Biochemist: The target is a DUF937 domain-containing protein from Hyphomicrobiales, possibly just one domain of it.

Target sequence: MGILDGLLGNVLSALKGQGSSPEALGETLNKALANTQFGSLDGVLSQLQSSGLGTQVASWLGQGDNLPISADELRSALGNEQLQKLGTQLGIPMDQVGELLAKVLPPTVDKLSPDGMLKPPIGPTPG

Starting minibinder: SKKKKMSPKMQQMMQQQLEIMQFMLLVLKLFKGKGSDKKFRKNFKKNFKKHLKKFMKLMMKFLNQ

Modelled complex:
Amino acid sequence: MGILDGLLGNVLSALKGQGSSPEALGETLNKALANTQFGSLDGVLSQLQSSGLGTQVASWLGQGDNLPISADELRSALGNEQLQKLGTQLGIPMDQVGELLAKVLPPTVDKLSPDGMLKPPIGPTPG
Amino acid sequence: SKKKKMSPKMQQMMQQQLEIMQFMLLVLKLFKGKGSDKKFRKNFKKNFKKHLKKFMKLMMKFLNQ
Repeated sequence: MGILDGLLGNVLSALKGQGSSPEALGETLNKALANTQFGSLDGVLSQLQSSGLGTQVASWLGQGDNLPISADELRSALGNEQLQKLGTQLGIPMDQVGELLAKVLPPTVDKLSPDGMLKPPIGPTPG
Repeated sequence: SKKKKMSPKMQQMMQQQLEIMQFMLLVLKLFKGKGSDKKFRKNFKKNFKKHLKKFMKLMMKFLNQ
């Protein structure tokens, strides 16, 4: 009974929409990325820069408008194996991971880098 | 004072499903009703429903043991 009440409480809290912020999204992404070779959002940004997408990354970290990135660019830069690992952690099919990242990476990185440097997650790190 | 114990593996699986569902709701709230995002949101809602069904199956398995 107590275990079910706790689990139901977590689901109800999520349905009420508490914690919808870029910081919470960034924390969840970093947690999922810890199980990939990238390790964190910083690792993903480094990989994108190495793959010829540094202009896009710089726009997200810098002042001004965020340049878009496509799901195909993300798949090419990050690779199917790591996207499958990330999809498993996020509970979504691999073919949707690229589109998810294309939609959430620019605003998440922008909000987590107000002075041009990606901030660490504000919440506790996984132990 | 009847007490059922959930195995550590089942606890981990159910907690994992809750965390996935919480993440999916965060994403859905950030991208509410925006034009080109409607298809993405619809597909993401389908994924949420799949995980809710999986969570309910785990709960029913626990209750029926």

Structural biologist: All the structures, and every gain, loss or lack of change, are computed rather than measured.

Biochemist: What happens when the binder's valine 27, in helix 1, goes to proline?

Structural biologist: It is predicted to bind more weakly. Val27 rests against target Leu100, whereas the mutant cannot be placed reliably on the target. Proline lacks the backbone NH a helix needs, so it probably distorts this one.

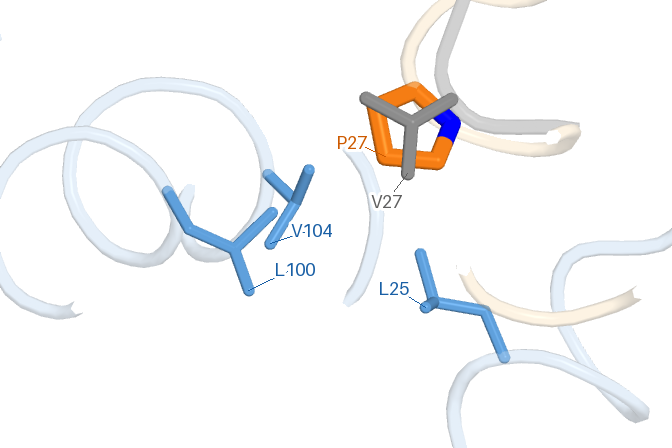
Valine 27 to proline near target Leu25, Leu100 and Val104, with the old side chain gray, the new one orange and target residues blue. These views use one predicted model apiece and draw its polar contacts as dashes; the text counts only contacts that most of the models share.

Biochemist: And phenylalanine 23 to asparagine with leucine 26 to methionine, in the same helix?

Structural biologist: Predicted affinity is lower, and the binding mode becomes uncertain. Phe23 normally nestles among target Leu25, Thr28, Leu29, Leu90 and Leu100, while Leu26 meets target Gly19, Ser20 and Ala24. A small polar amide should suit that greasy pocket poorly, though neither mutation is isolated.

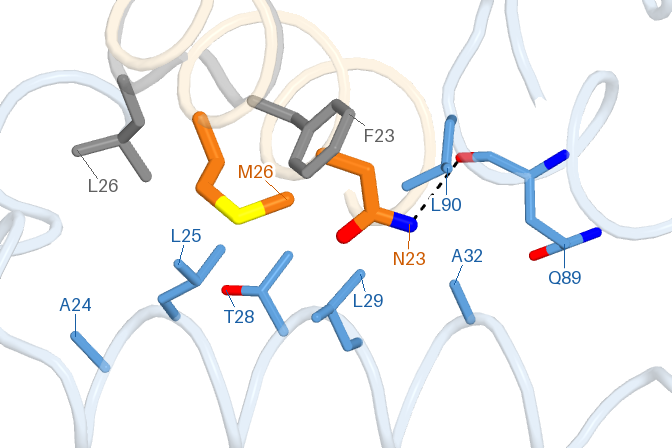
Phenylalanine 23 to asparagine and leucine 26 to methionine, with target Ala24, Leu25, Thr28, Leu29 and Leu90.

Biochemist: What about glutamate 19 to leucine, also in helix 1?

Structural biologist: Predicted affinity is essentially unchanged. The salt bridge to target Lys31 disappears and leucine only grazes target Thr28, so that charge pair seems dispensable.

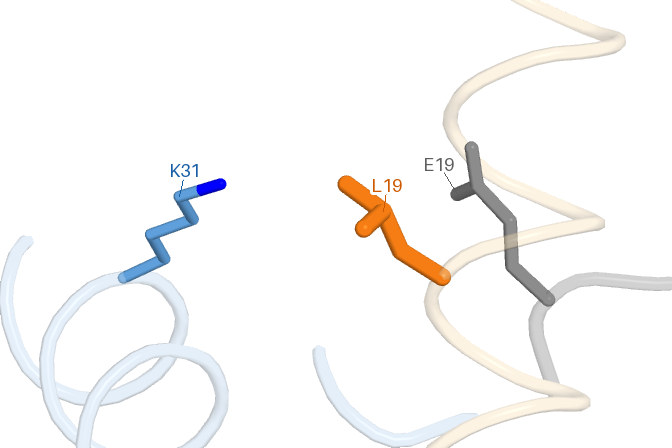
Glutamate 19 to leucine beside target Lys31.

Biochemist: Glutamine 15 to methionine and leucine 25 to methionine, along that helix?

Structural biologist: The modelled interface holds level. Met15 leans on target Leu7, which glutamine scarcely reaches, while Met25 keeps target Leu15 but gives up Ala14. The small changes may cancel.

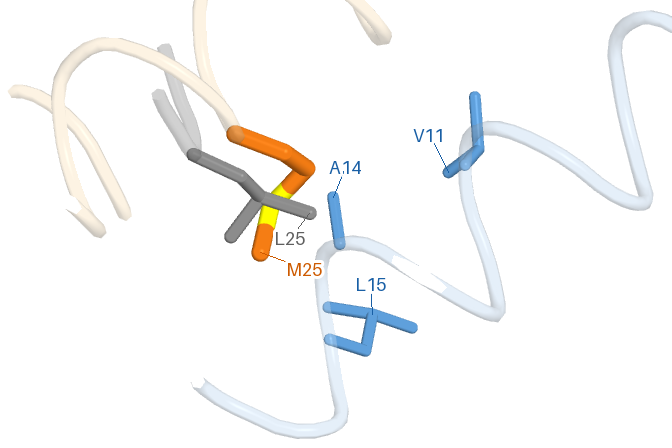
Leucine 25 to methionine near target Val11, Ala14 and Leu15.

Biochemist: Suppose we combine glutamate 19 to proline, leucine 25 to glutamate, phenylalanine 31 to tyrosine and phenylalanine 40 to tyrosine.

Structural biologist: The modelled interface deteriorates, leaving no trustworthy arrangement. Originally Phe31, in helix 1, touches target Lys103 and Val104, and Phe40, in helix 2, touches target Glu99, Leu100 and Lys103. The added hydroxyls, a helical proline or a charge beside target Leu15 could each be responsible.

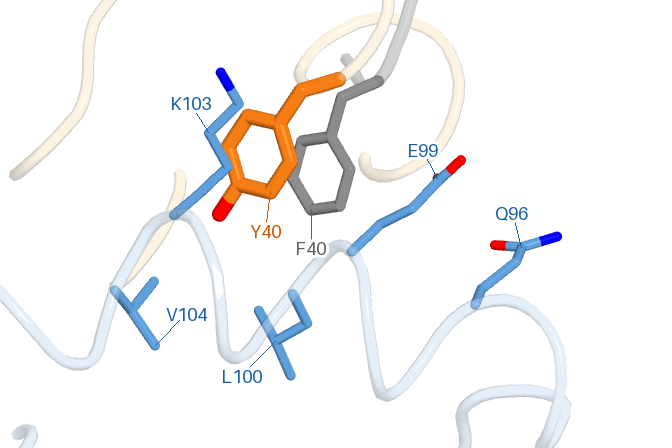
Phenylalanine 40 to tyrosine near target Glu99, Leu100 and Lys103.

Biochemist: How about methionine 6 to leucine, in a loop, with histidine 51 to glutamine, in helix 2?

Structural biologist: Predicted binding stays about the same. Neither residue at binder position 6 holds a steady contact. Gln51 loses histidine's packing against target Gly91 but preserves the hydrogen bond to its backbone, which may be what matters.

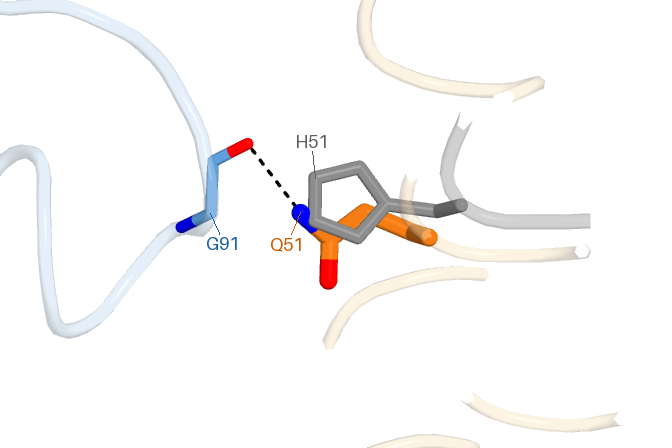
Histidine 51 to glutamine beside target Gly91.

Biochemist: And leucine 25 to asparagine alone?

Structural biologist: The binder is predicted to bind more weakly. Its Leu25 covers target Ala14 and Leu15, and with asparagine no dependable complex emerges. Losing that nonpolar cover plausibly hurts in this version of the binder.

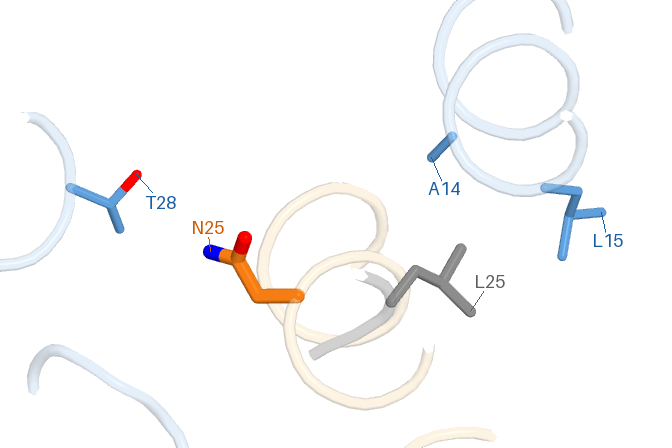
Leucine 25 to asparagine, overlaid on the earlier design's pose, near target Ala14 and Leu15.

Biochemist: What comes of leucine 30 to methionine, in helix 1, plus asparagine 43 to methionine, in helix 2?

Structural biologist: Predicted affinity is higher, making this the running best. Met30 retains target Leu25 and also reaches Val104, while Met43 lies against target Gln96, which asparagine only skims. Longer, flexible side chains may fill both gaps, though the credit cannot be divided.

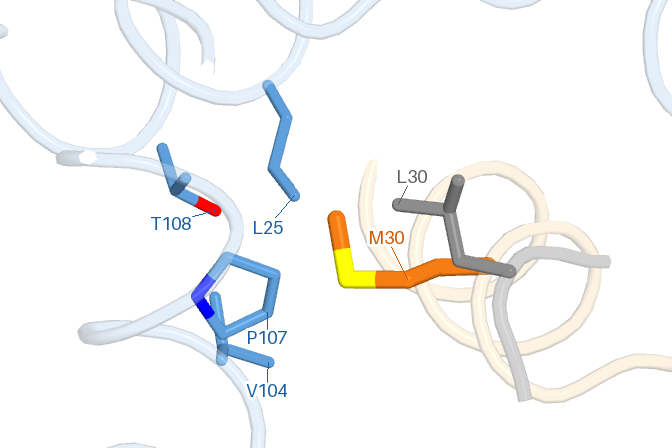
Leucine 30 to methionine among target Leu25, Val104, Pro107 and Thr108.

Biochemist: On that background, glutamate 19 to valine and phenylalanine 40 to tyrosine?

Structural biologist: The modelled interface deteriorates. Val19 gives up target Leu7 and the Lys31 salt bridge, and hardly reaches Thr28. Tyr40 hydrogen-bonds to target Glu99 but leaves Leu100 and Lys103, so the new bond may not repay the lost packing.

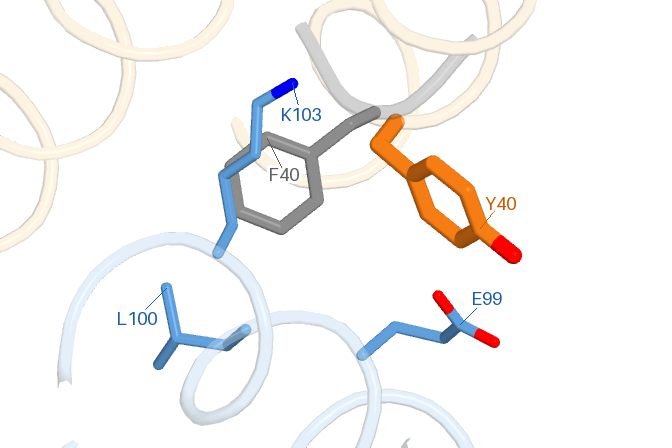
Phenylalanine 40 to tyrosine beside target Glu99, Leu100 and Lys103.

Biochemist: What if leucine 25 to asparagine comes with lysine 29 to threonine, one helical turn along?

Structural biologist: Predicted affinity hardly moves. Asn25 loses target Val11 and Ala14 but hydrogen-bonds to Gln18 and the Leu15 backbone. Thr29 keeps target Ser20 while dropping the backbone bond to Gly17. Compared with its earlier showing, asparagine's cost seems to depend on its surroundings.

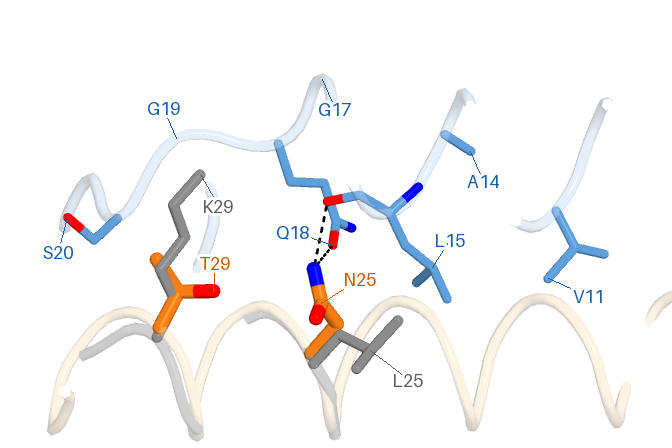
Leucine 25 to asparagine and lysine 29 to threonine, with target Ala14, Leu15, Gly17, Gln18 and Ser20.

Biochemist: Aspartate 37 to glutamate, in the loop between the helices, with methionine 43 to tryptophan?

Structural biologist: Predicted affinity is far lower, and the binder's placement is unresolved. Asp37 normally forms a salt bridge with target Lys103, and Met43 meets target Gln96. Glutamate keeps the charge but changes the reach, and tryptophan may be too bulky; either could be the cause.

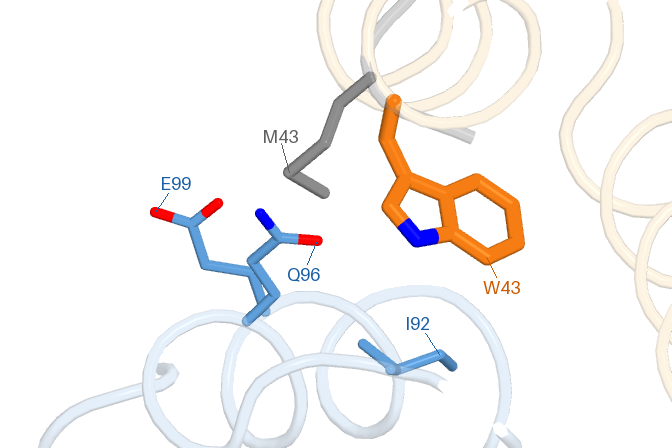
Methionine 43 to tryptophan, overlaid on the earlier design's pose, near target Ile92, Gln96 and Glu99.

Biochemist: What does leucine 26 to tyrosine do?

Structural biologist: The mutant is predicted to bind more weakly. Tyr26 keeps target Ser20 and Leu25 but trades Ala24 for Ser21. Elsewhere, binder Gln15 and Leu18 lose target Leu7, and binder Ile20 loses target Leu90, suggesting that this side chain unsettles the helix's seating.

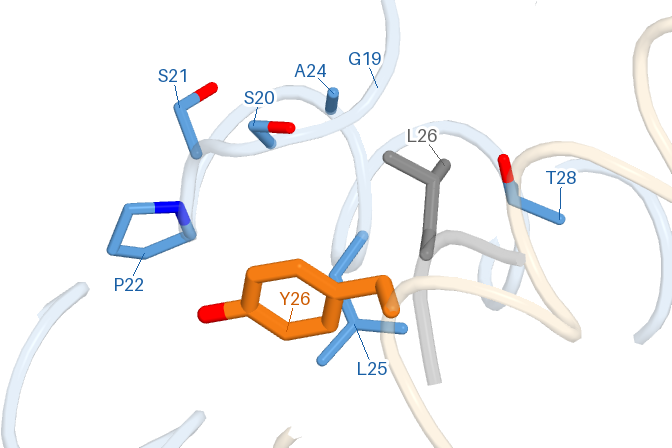
Leucine 26 to tyrosine near target Ser20, Ser21, Ala24 and Leu25.

Biochemist: And glutamate 19 to phenylalanine?

Structural biologist: The modelled interface improves, and this becomes the running best. Instead of touching target Leu7 and pairing with Lys31, the new residue lies across target Thr28 and Lys31. Lysine's long hydrocarbon stem can support a ring, which probably covers surface that leucine and valine fall short of.

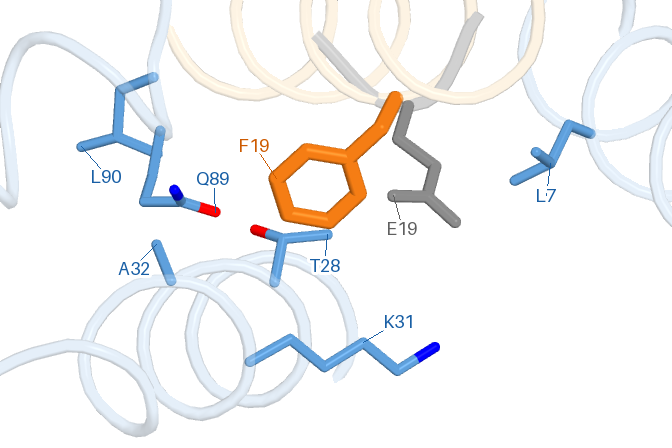
Glutamate 19 to phenylalanine with target Leu7, Thr28, Lys31 and Ala32.

Biochemist: From there, valine 27 to tyrosine and methionine 30 to isoleucine?

Structural biologist: There is no appreciable change in predicted affinity. Tyr27 adds target Lys103 to Leu100 and Val104, and Ile30 adds target Ser20 and Ser21 to Leu25. However, the binder shifts and loses contacts with target Ile3 and Leu4, perhaps offsetting the gains.

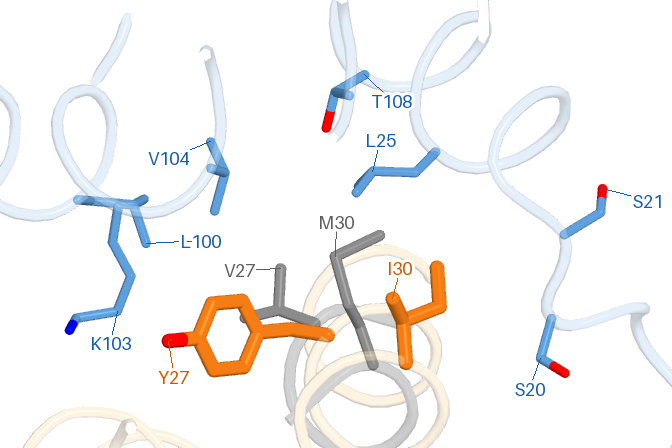
Valine 27 to tyrosine and methionine 30 to isoleucine, with target Ser20, Leu25, Leu100, Lys103 and Val104.

Biochemist: How does the binder take glutamine 15 to valine, leucine 18 to glutamate, phenylalanine 19 to tryptophan and phenylalanine 44 to tyrosine?

Structural biologist: It is predicted to bind much more weakly, with no convincing fit. Beforehand, its Gln15 touches target Ile3, Leu4 and Leu7, its Leu18 meets target Leu7, Leu8 and Val11, and Phe44, in helix 2, meets target Ile92 and Leu100. Burying a charge at position 18 is a likely culprit, but the other mutations may contribute.

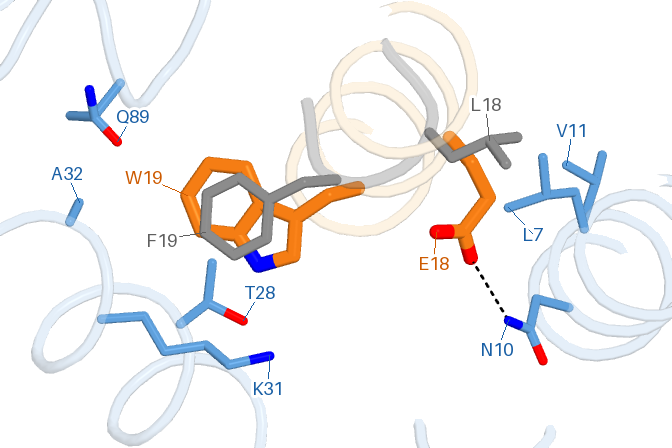
Leucine 18 to glutamate and phenylalanine 19 to tryptophan, with target Leu7, Val11, Thr28 and Lys31.

Biochemist: Take methionine 24 to histidine, leucine 26 to glutamine and lysine 29 to glutamate in helix 1, with methionine 60 to lysine in helix 2.

Structural biologist: This step is predicted to bind more tightly and is carried forward. His24 settles against target Gly91 and Ile92, which methionine only brushes. Gln26 keeps target Leu25 and hydrogen-bonds to Thr28 and the Ala24 backbone. Glu29 keeps target Ser20 but loses the Gly17 bond, and Lys60 gains target Leu4. Well-placed polar groups may help, though no mutation is isolated.

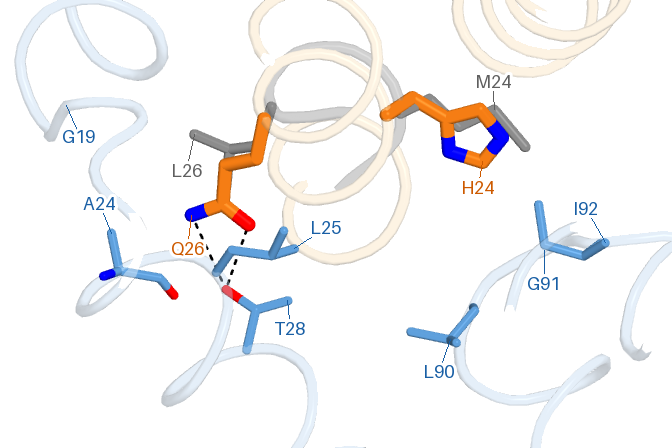
Leucine 26 to glutamine and methionine 24 to histidine, with target Ala24, Leu25, Thr28, Gly91 and Ile92.

Biochemist: Then histidine 24 to isoleucine with leucine 25 to glutamine?

Structural biologist: Predicted affinity is lower. Ile24 loses target Ile92 and only skims Gly91, while Gln25 draws away from target Leu15. Binder Gln26 also loses its bond to the target's Ala24 backbone. Looser packing at either mutated position could explain it.

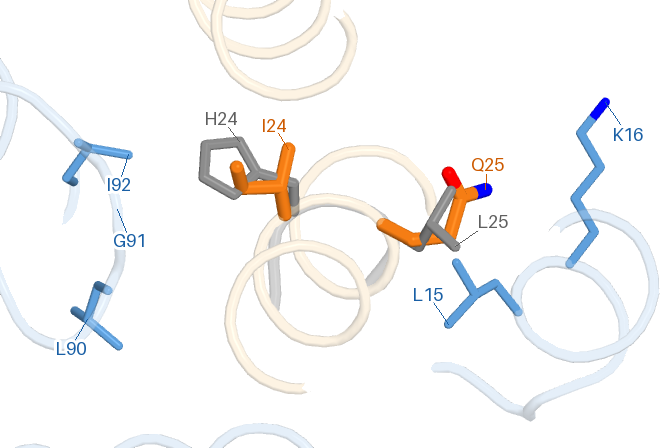
Histidine 24 to isoleucine and leucine 25 to glutamine, with target Leu15, Lys16, Gly91 and Ile92.

Biochemist: Glutamine 26 to phenylalanine, with methionine 59 to valine in helix 2?

Structural biologist: The modelled interface is comparable to the running best. Phe26 trades hydrogen bonds for broad contact with target Gly19, Ser20, Ala24, Leu25 and Thr28, while the shorter Val59 lets go of target Leu4 and Leu7. So a ring can fit at position 26, and the contacts don't clearly explain why tyrosine fares differently.

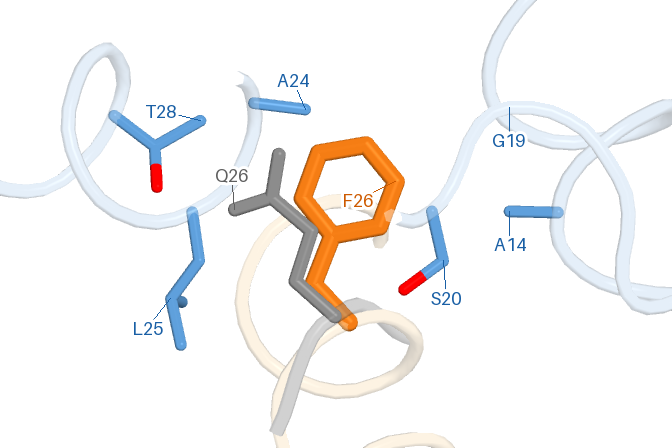
Glutamine 26 to phenylalanine near target Gly19, Ser20, Ala24, Leu25 and Thr28.

Biochemist: What about glutamine 16 to arginine, in helix 1, and phenylalanine 44 to methionine?

Structural biologist: The modelled interface improves, giving a new running best. Arg16 hydrogen-bonds to the backbone of target Thr88, which glutamine hardly reaches, and Met44 preserves the contacts with target Ile92 and Leu100. Arginine's length or methionine's flexibility could account for the gain.

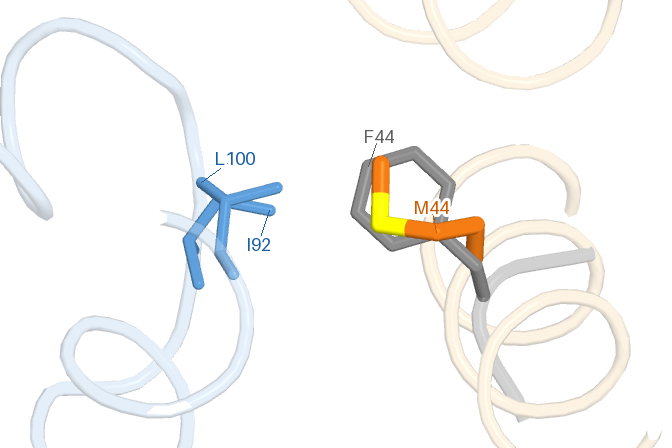
Phenylalanine 44 to methionine beside target Ile92 and Leu100.

Biochemist: Which design comes out best overall?

Structural biologist: That one, with a confidently modelled interface and predicted affinity far higher than at the start.

Final minibinder: SKKKKMSPKMQQMMQRQLFIMQFHLQVLEMFKGKGSDKKFRKMMKKNFKKHLKKFMKLMKKFLNQ

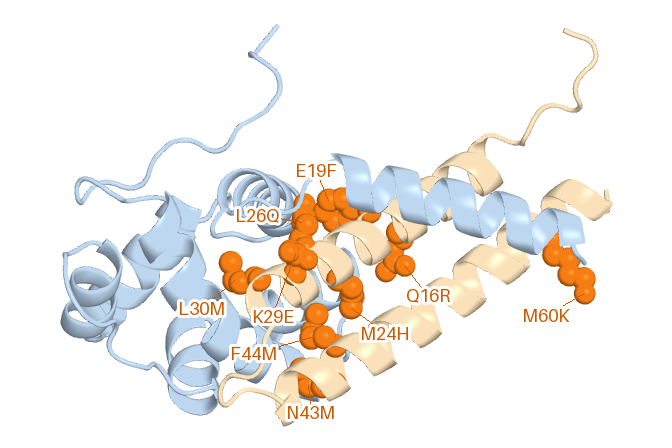
The final complex, with the target pale blue, the binder pale orange and side chains that differ from the start as orange spheres.

Biochemist: So what does this target want from a binder?

Structural biologist: The predictions favor a broad nonpolar face across both helices. Binder Phe23 fills the leucine-rich pocket, and Phe19, the only gain traced to a single mutation, covers target Thr28, Lys31 and Ala32. Binder Val27, Met30, Phe31, Phe40 and Met44 cover the stretch from target Ile92 to Thr108, with binder Met43 at target Gln96. Leucines at binder positions 18 and 25 meet target Leu15, while the end of helix 2 lies along target Leu4, Leu7, Leu8 and Val11.

Polar side chains are favored where they find partners: binder Arg16, Gln26 and His51 bond to the target's backbone, Asp37 pairs with target Lys103, and His24 fits against target Ile92.

The predictions argue against proline in helix 1 and tyrosine at binder position 26. Less certainly, since these come only in combinations, they disfavor polar or charged replacements at 18 and 23, tyrosine at 40, and tryptophan at 19 or 43.